A binder for this site on an HU family DNA-binding protein had to cover a broad, largely nonpolar surface built from both helices and strands, while accommodating the charged side chains and exposed backbone around it. The starting point was a 69-residue minibinder with three helices. All structures and effects on binding described here were computed, not measured, and may be mistaken.

Target sequence: MTKEEMISHMSENSGITKKQAATALDAFMEGVTSQLKEDTKVSFSGFGTFSVSHRKARTGRNPQTGAAIEIPATKVPVFKAGKRLKEAIRK

Starting binder: MSPEELFEEVLRLFNEALAEGDIPAYRRFIRRAERALKRARGNEPLVGAITFFKLFIEYLLREEIRAHQ

The predicted pose of the binder on its target:
Amino acid sequence: MTKEEMISHMSENSGITKKQAATALDAFMEGVTSQLKEDTKVSFSGFGTFSVSHRKARTGRNPQTGAAIEIPATKVPVFKAGKRLKEAIRK
Amino acid sequence: MSPEELFEEVLRLFNEALAEGDIPAYRRFIRRAERALKRARGNEPLVGAITFFKLFIEYLLREEIRAHQ
């Protein structure tokens, strides 16, 4: 499915124009991204949840020398699929 | 490969692209998602899910390109 096909699908099923659907799709993407930048999760019941995973700083080893190296803490976005989405795919 | 296995593979790749967060990672995911869509043909929920992941990464790619201009 292409972006244009998704826009048409949204338009037909929502009773809005394709231009309105395209605008809504862009606003959705911006809304999710904005919330993740604020370390806030966005949950869509049954479909899934976007959140930020906080990876702790840790000490690793240089495999060449054996010397300790520091791996800094990081924040990464993650999506976790919801039950209804997984059930729909299984069929 | 079952539809569920394909979904889990694409979801794993999607989260890897999110974690790496750079233009090459986004472009790699998009290519893999396009191949996966061909294999998902006939499973509409799976096609919809992979399409969603692809569109989201395409959005992030556009934002990252804009940030470098």

In the starting model, binder helix 1 lay along a target strand and the target's C-terminal helix, while helix 3 reached across the N-terminal helices and a cluster of phenylalanines. Each round made one or more replacements in the reference, meaning the best design up to that point.

Round 1 tried Phe7→Tyr in binder helix 1, where the phenylalanine rested against target Ala81, Leu85 and Ile89. Predicted affinity was far lower. The complex could not be modelled reliably, but a plausible reason is that the added hydroxyl had to shed water in a nonpolar pocket without gaining a hydrogen bond.

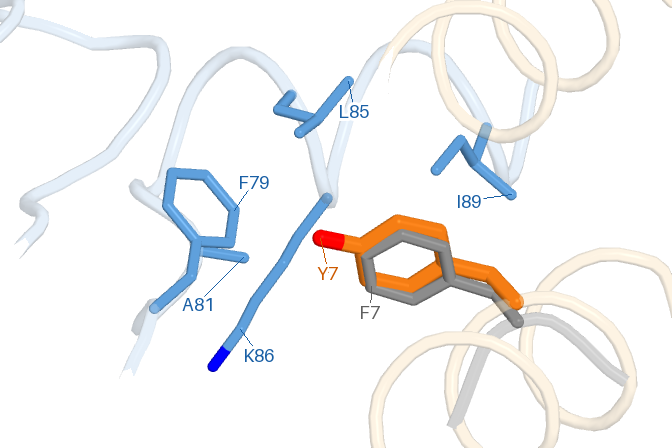
Phe7→Tyr near target Ala81, Leu85 and Ile89, with the old side chain gray, the new one orange and target residues blue. These views use one predicted model apiece and draw its polar contacts as dashes; the discussion ignores those that don't recur across predictions.

In round 2, Leu46→Tyr replaced a helix 3 leucine that touched target Ile89. This was predicted to weaken binding greatly. No dependable binding geometry emerged; the longer, rigid ring may not have fitted the space that leucine occupied.

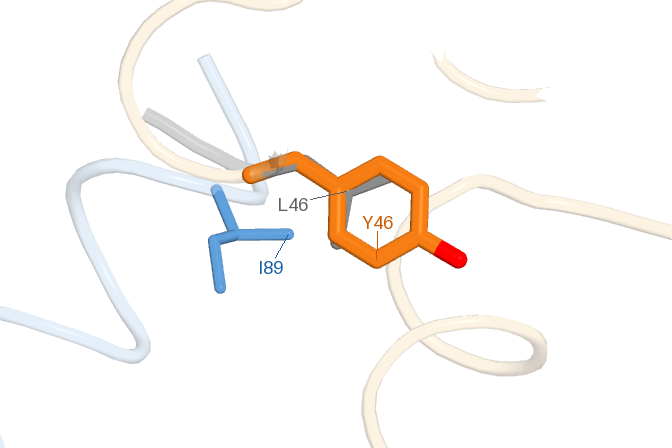
Binder Leu46→Tyr beside target Ile89.

Round 3 made Asn43→His in the loop before helix 3, where asparagine formed a hydrogen bond with the backbone of target Ile89. The variant outperformed the starting design in silico and became the reference. Histidine kept that bond and also laid its ring against Ile89, although binder Pro45 lost its contact with that residue. Combining hydrogen bonding and packing in one side chain probably outweighed the loss.

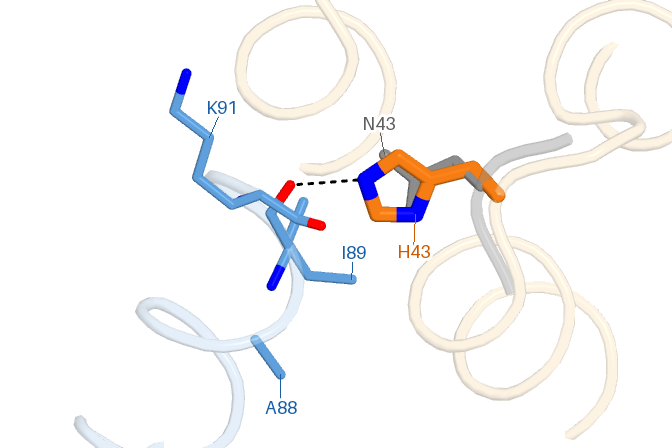
Binder Asn43→His with target Ala88, Ile89 and Lys91.

Round 4 paired Leu55→Lys with Phe56→Leu in helix 3. The leucine had lain against target Lys3 and Met6, and the phenylalanine against target Met29, Val32 and Phe50. Together they were predicted to diminish binding sharply, and the binder's placement became uncertain. A positive charge near Lys3 or the loss of aromatic bulk could each have been responsible.

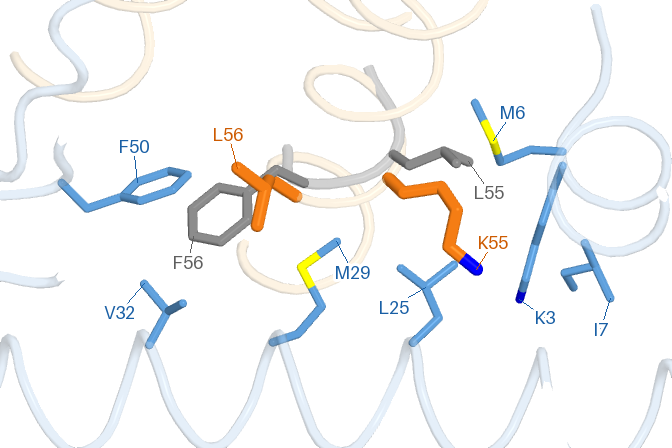
Binder Leu55→Lys and Phe56→Leu among target Lys3, Met6, Met29, Val32 and Phe50.

Glu8→Gln and Ala19→Met came together in round 5, both in helix 1. The glutamate had grazed target Lys86, and the alanine had sat against target Val76. The pair underperformed in silico by a wide margin. Gln8 made no lasting target contact, while Met19 still met Val76. Lost attraction to Lys86 and crowding by methionine were both possible, and the round could not separate them.

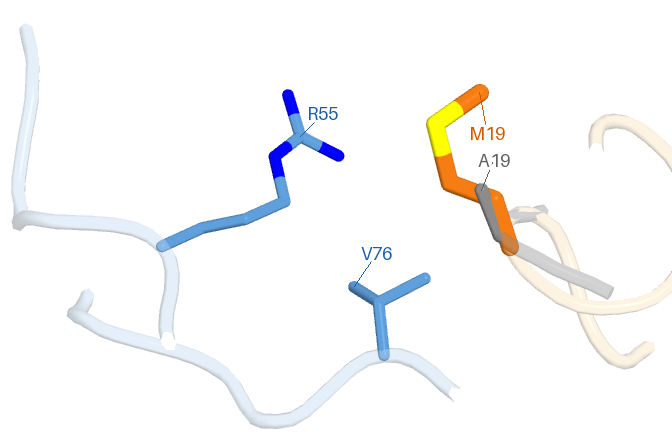
Binder Ala19→Met near target Arg55 and Val76.

Round 6 tested Phe14→Ser, at a helix 1 ring that nestled against target Phe50 and Phe79. Predicted affinity was much lower, with no trustworthy model of the complex. Small, polar serine presumably left those aromatic rings poorly covered.

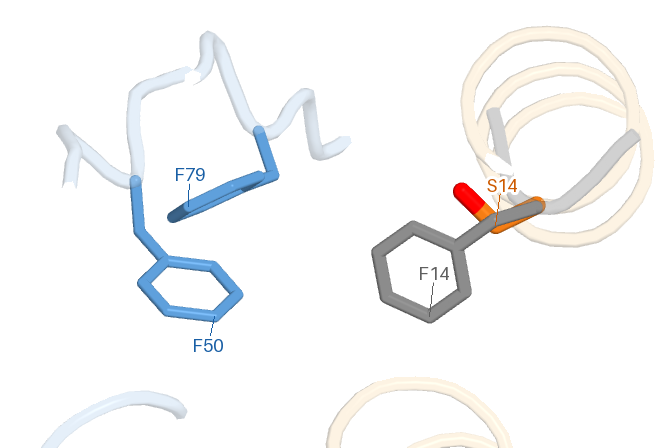
Binder Phe14→Ser opposite target Phe50 and Phe79.

In round 7, Ala49→Ser altered a helix 3 residue that only brushed target Leu85 and Ile89. The replacement was predicted to weaken binding substantially. Serine made the same light contacts, so these did not explain the result, though a hydroxyl may have been costly in such nonpolar surroundings.

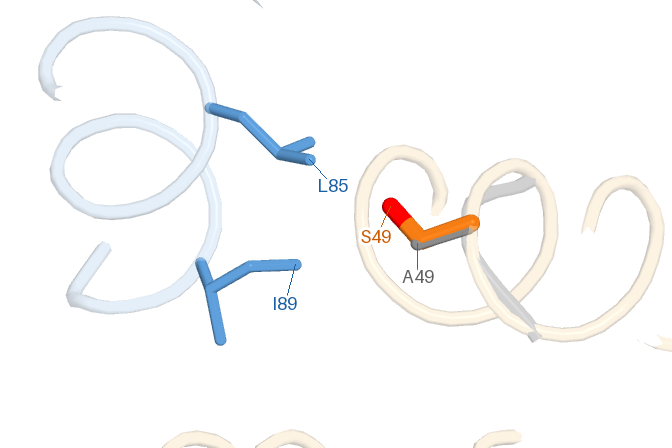
Binder Ala49→Ser next to target Leu85 and Ile89.

Round 8 combined Glu9→Gln in helix 1 with Arg62→Glu in helix 3. The glutamate had no regular partner on the target, and the arginine lay near the likewise positive target Lys3. Predicted affinity was higher, and both replacements joined His43 in the reference. Neither new residue held a persistent target contact. Relief of repulsion from Lys3 was a reasonable explanation, although neither replacement was tested alone.

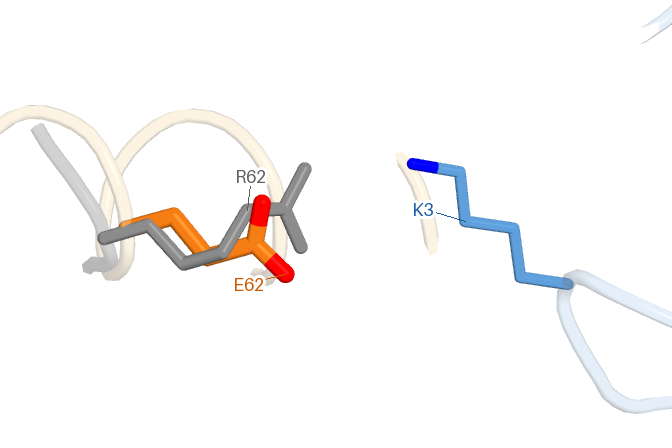
Binder Arg62→Glu and target Lys3.

Round 9 introduced Asn15→Ile and Leu55→Ile. The helix 1 asparagine had touched target Val78 and hydrogen-bonded to the backbone of target Phe79, while the leucine met target Lys3 and Met6. This variant greatly underperformed in silico and gave no well-defined complex. An isoleucine side chain cannot make that hydrogen bond, and its branching near the backbone might also have disturbed packing at position 55.

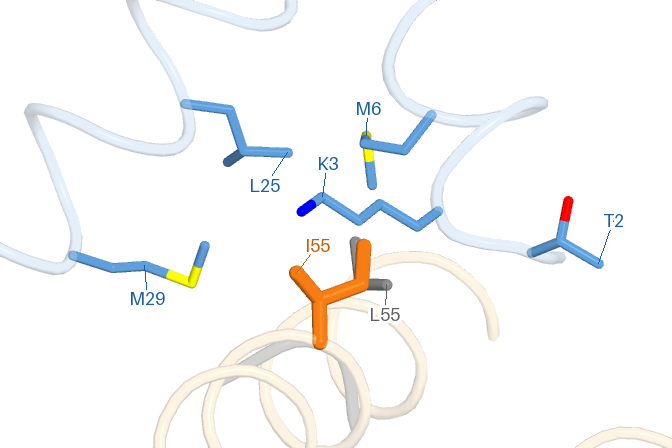
Binder Leu55→Ile among target Lys3, Met6, Leu25 and Met29.

In round 10, Ala19→Lys changed the alanine beside target Val76. It was predicted to diminish binding. Lysine retained the Val76 contact but brought its positive charge close to target Arg55, suggesting repulsion. Together with round 5, this was also consistent with a position that suited a short side chain.

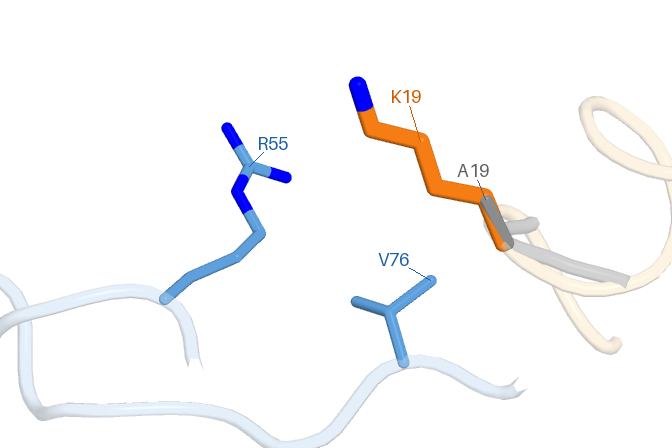
Binder Ala19→Lys with target Arg55 and Val76.

Round 11 made Tyr59→Asn in helix 3, where the tyrosine lay across target Met29 and Glu30. Predicted affinity was far lower. Asparagine reached Met29 but not Glu30, and a hydrogen bond gained between binder Thr51 and the backbone of target Met1 did not compensate. The ring's broad coverage of the target helix was probably what was missing.

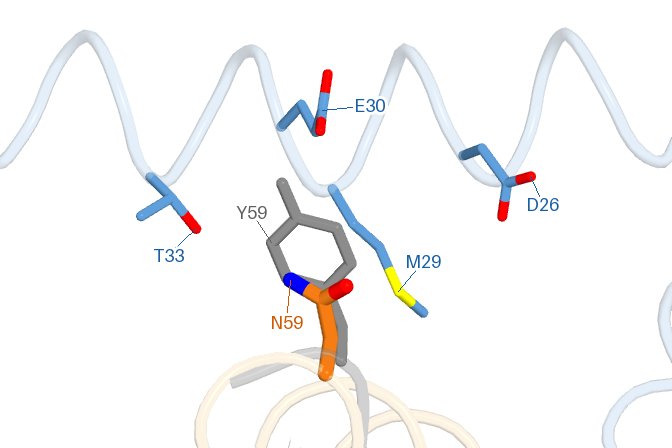
Binder Tyr59→Asn facing target Asp26, Met29, Glu30 and Thr33.

Round 12 joined Glu34→Thr, at a helix 2 position with no consistent target contact, to Tyr59→Phe, at the ring over target Met29 and Glu30. The pair underperformed the reference in silico. Phenylalanine preserved those contacts, Thr34 stayed out of the interface, and binder Thr51 picked up target Met6. The contacts offered no clear cause; either the missing hydroxyl or the change in helix 2 could have mattered.

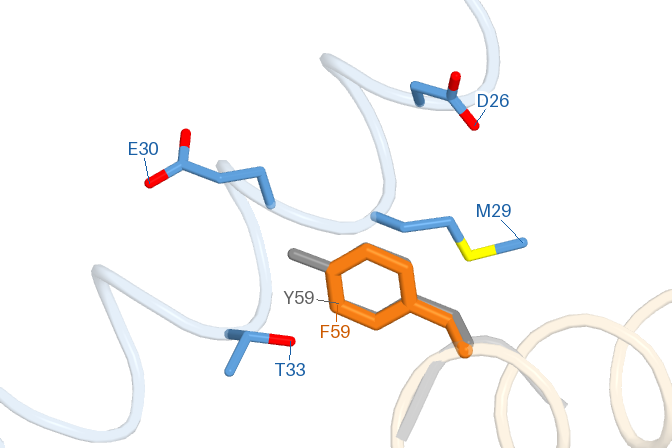
Binder Tyr59→Phe alongside target Asp26, Met29, Glu30 and Thr33.

Phe14→Tyr, in round 13, added a hydroxyl to the ring that met target Phe50 and Phe79. It was predicted to weaken binding severely. Tyrosine kept Phe79 but lost Phe50, and binder Leu11 also came away from Phe79, although binder Thr51 gained target Met6. Accommodating a polar group seemed to have disrupted the local nonpolar packing.

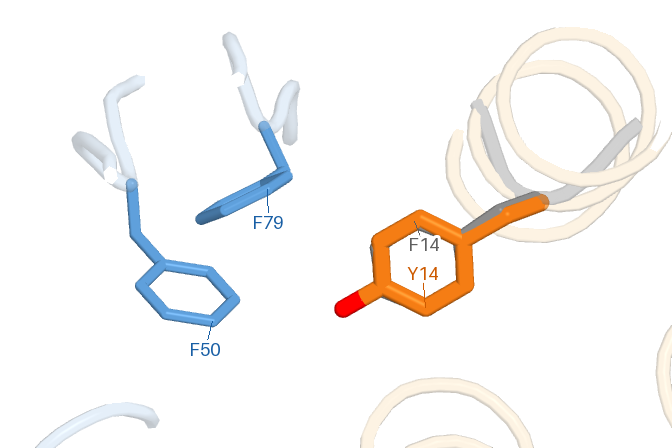
Binder Phe14→Tyr beside target Phe50 and Phe79.

Round 14 tried Pro3→Thr and Pro45→His, near the starts of helices 1 and 3. The first proline had skimmed target Ile89, and the second had leaned on target Ala88. Predicted affinity was lower. Thr3 hydrogen-bonded to the Ile89 backbone and His45 stayed against Ala88, but binder His43 lost a hydrogen bond to the backbone of target Lys91. Removing either rigid proline may have loosened this end of the interface.

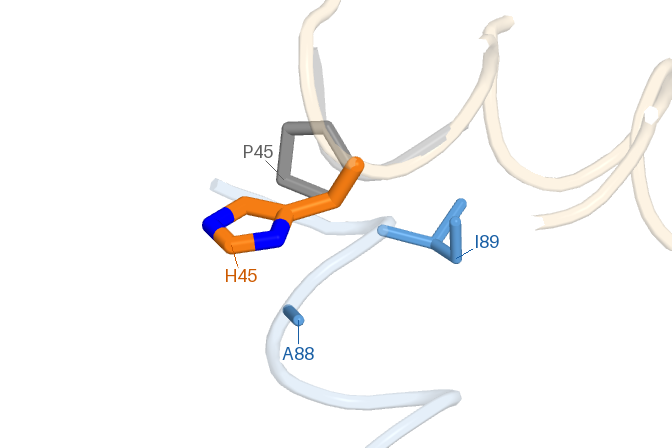
Binder Pro45→His near target Ala88 and Ile89.

In round 15, Phe14→His put a different ring in place of the one against target Phe50 and Phe79. The variant underperformed heavily in silico. Histidine made only glancing contact with both, while binder Phe52 gained contact with Phe79. Taken with serine and tyrosine, this suggested that position 14 needed a side chain both large and fully nonpolar.

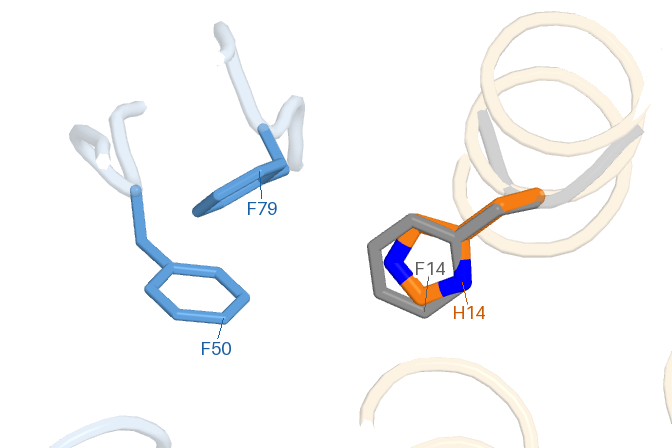
Binder Phe14→His with target Phe50 and Phe79.

Round 16 tested Tyr59→Val at the position covering target Met29 and Glu30. It was predicted to diminish binding greatly, and no reliable arrangement of the two proteins was found. Like asparagine, valine probably lacked the ring's reach, and it is also a relatively poor helix former.

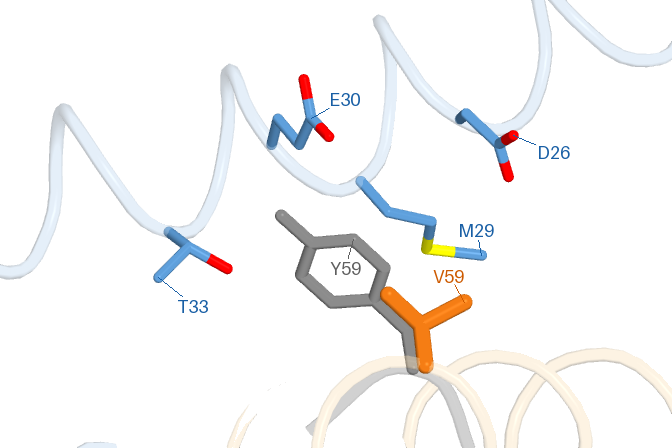
Binder Tyr59→Val opposite target Asp26, Met29, Glu30 and Thr33.

Round 17 made Gly48→Leu in helix 3, where glycine had no sustained contact with the target. The replacement was predicted to boost binding and was carried into the reference. Leucine settled against target Met1, Met6 and His9, and binder Thr51 gained Met6, while binder Asn15 lost its contact with target Val78. The gain likely came from burying more surface, perhaps helped by a steadier helix once the flexible glycine was gone.

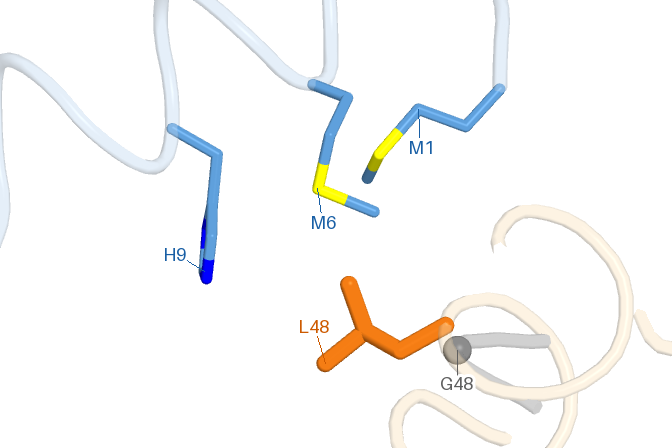
Binder Gly48→Leu near target Met1, Met6 and His9.

In round 18, Phe56→Ile replaced the ring lodged among target Met29, Val32 and Phe50. Predicted affinity was much lower. Isoleucine held Met29 and Phe50 but no longer reached Val32, and contacts gained by binder Asn15 with target Val78 and by binder Phe52 with target Phe79 did not offset this. The pocket appeared to need the full ring, which may also have contributed in round 4.

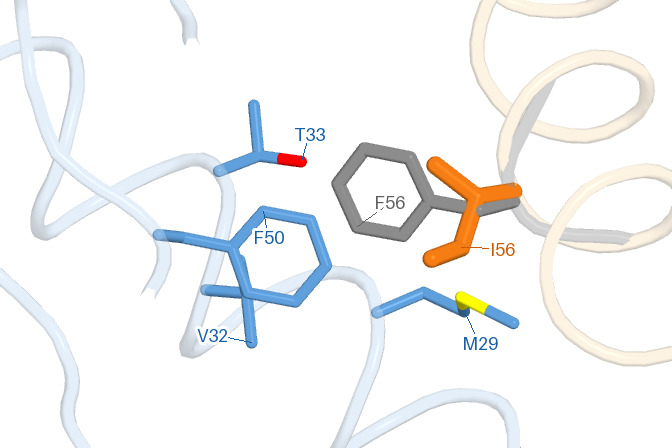
Binder Phe56→Ile among target Met29, Val32, Thr33 and Phe50.

The best design overall was the reference from round 17, carrying Glu9→Gln, Asn43→His, Gly48→Leu and Arg62→Glu. Its predicted affinity was far higher than that of the starting binder, and its interface was modelled with confidence.

Final binder: MSPEELFEQVLRLFNEALAEGDIPAYRRFIRRAERALKRARGHEPLVLAITFFKLFIEYLLEEEIRAHQ

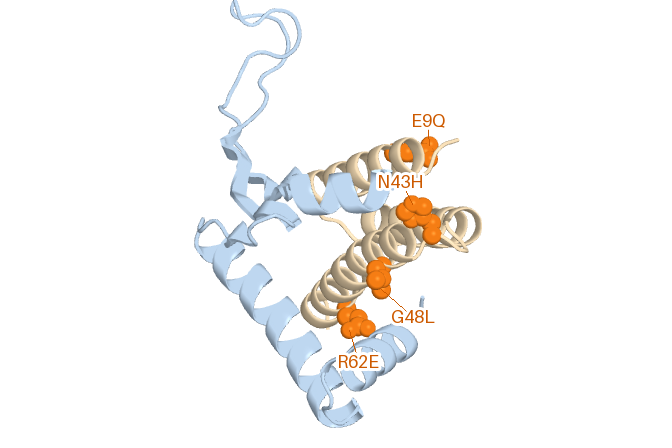
The whole final complex, with the target pale blue, the binder pale orange and the side chains that differ from the start as orange spheres.

For this target, the predictions favored a closely fitted aromatic core: binder Phe7 against target Ala81, Leu85 and Ile89, binder Phe14 against target Phe50 and Phe79, and binder Phe56 among target Met29, Val32 and Phe50. Binder position 59 did best with tyrosine, lying over target Met29, Glu30 and Thr33. Binder Leu11, Leu18, Phe52 and Phe53 extended the nonpolar face, though they were never varied. Around this core, the models favored leucine at binder positions 46 and 48 and alanine at 19 and 49. Leu55 also stayed, but it was only replaced in combination.

At the rim, the favored design used binder Asn15 and His43 to hydrogen-bond to exposed target backbone. It also had untested salt bridges from binder Glu4 to target Arg90 and from binder Glu63 to target Lys37. The predictions argued against polar groups at binder positions 7, 14 and 49, smaller side chains at 56 and 59, and a bulky ring at 46. Less firmly, they discouraged positive charge near target Lys3 or Arg55.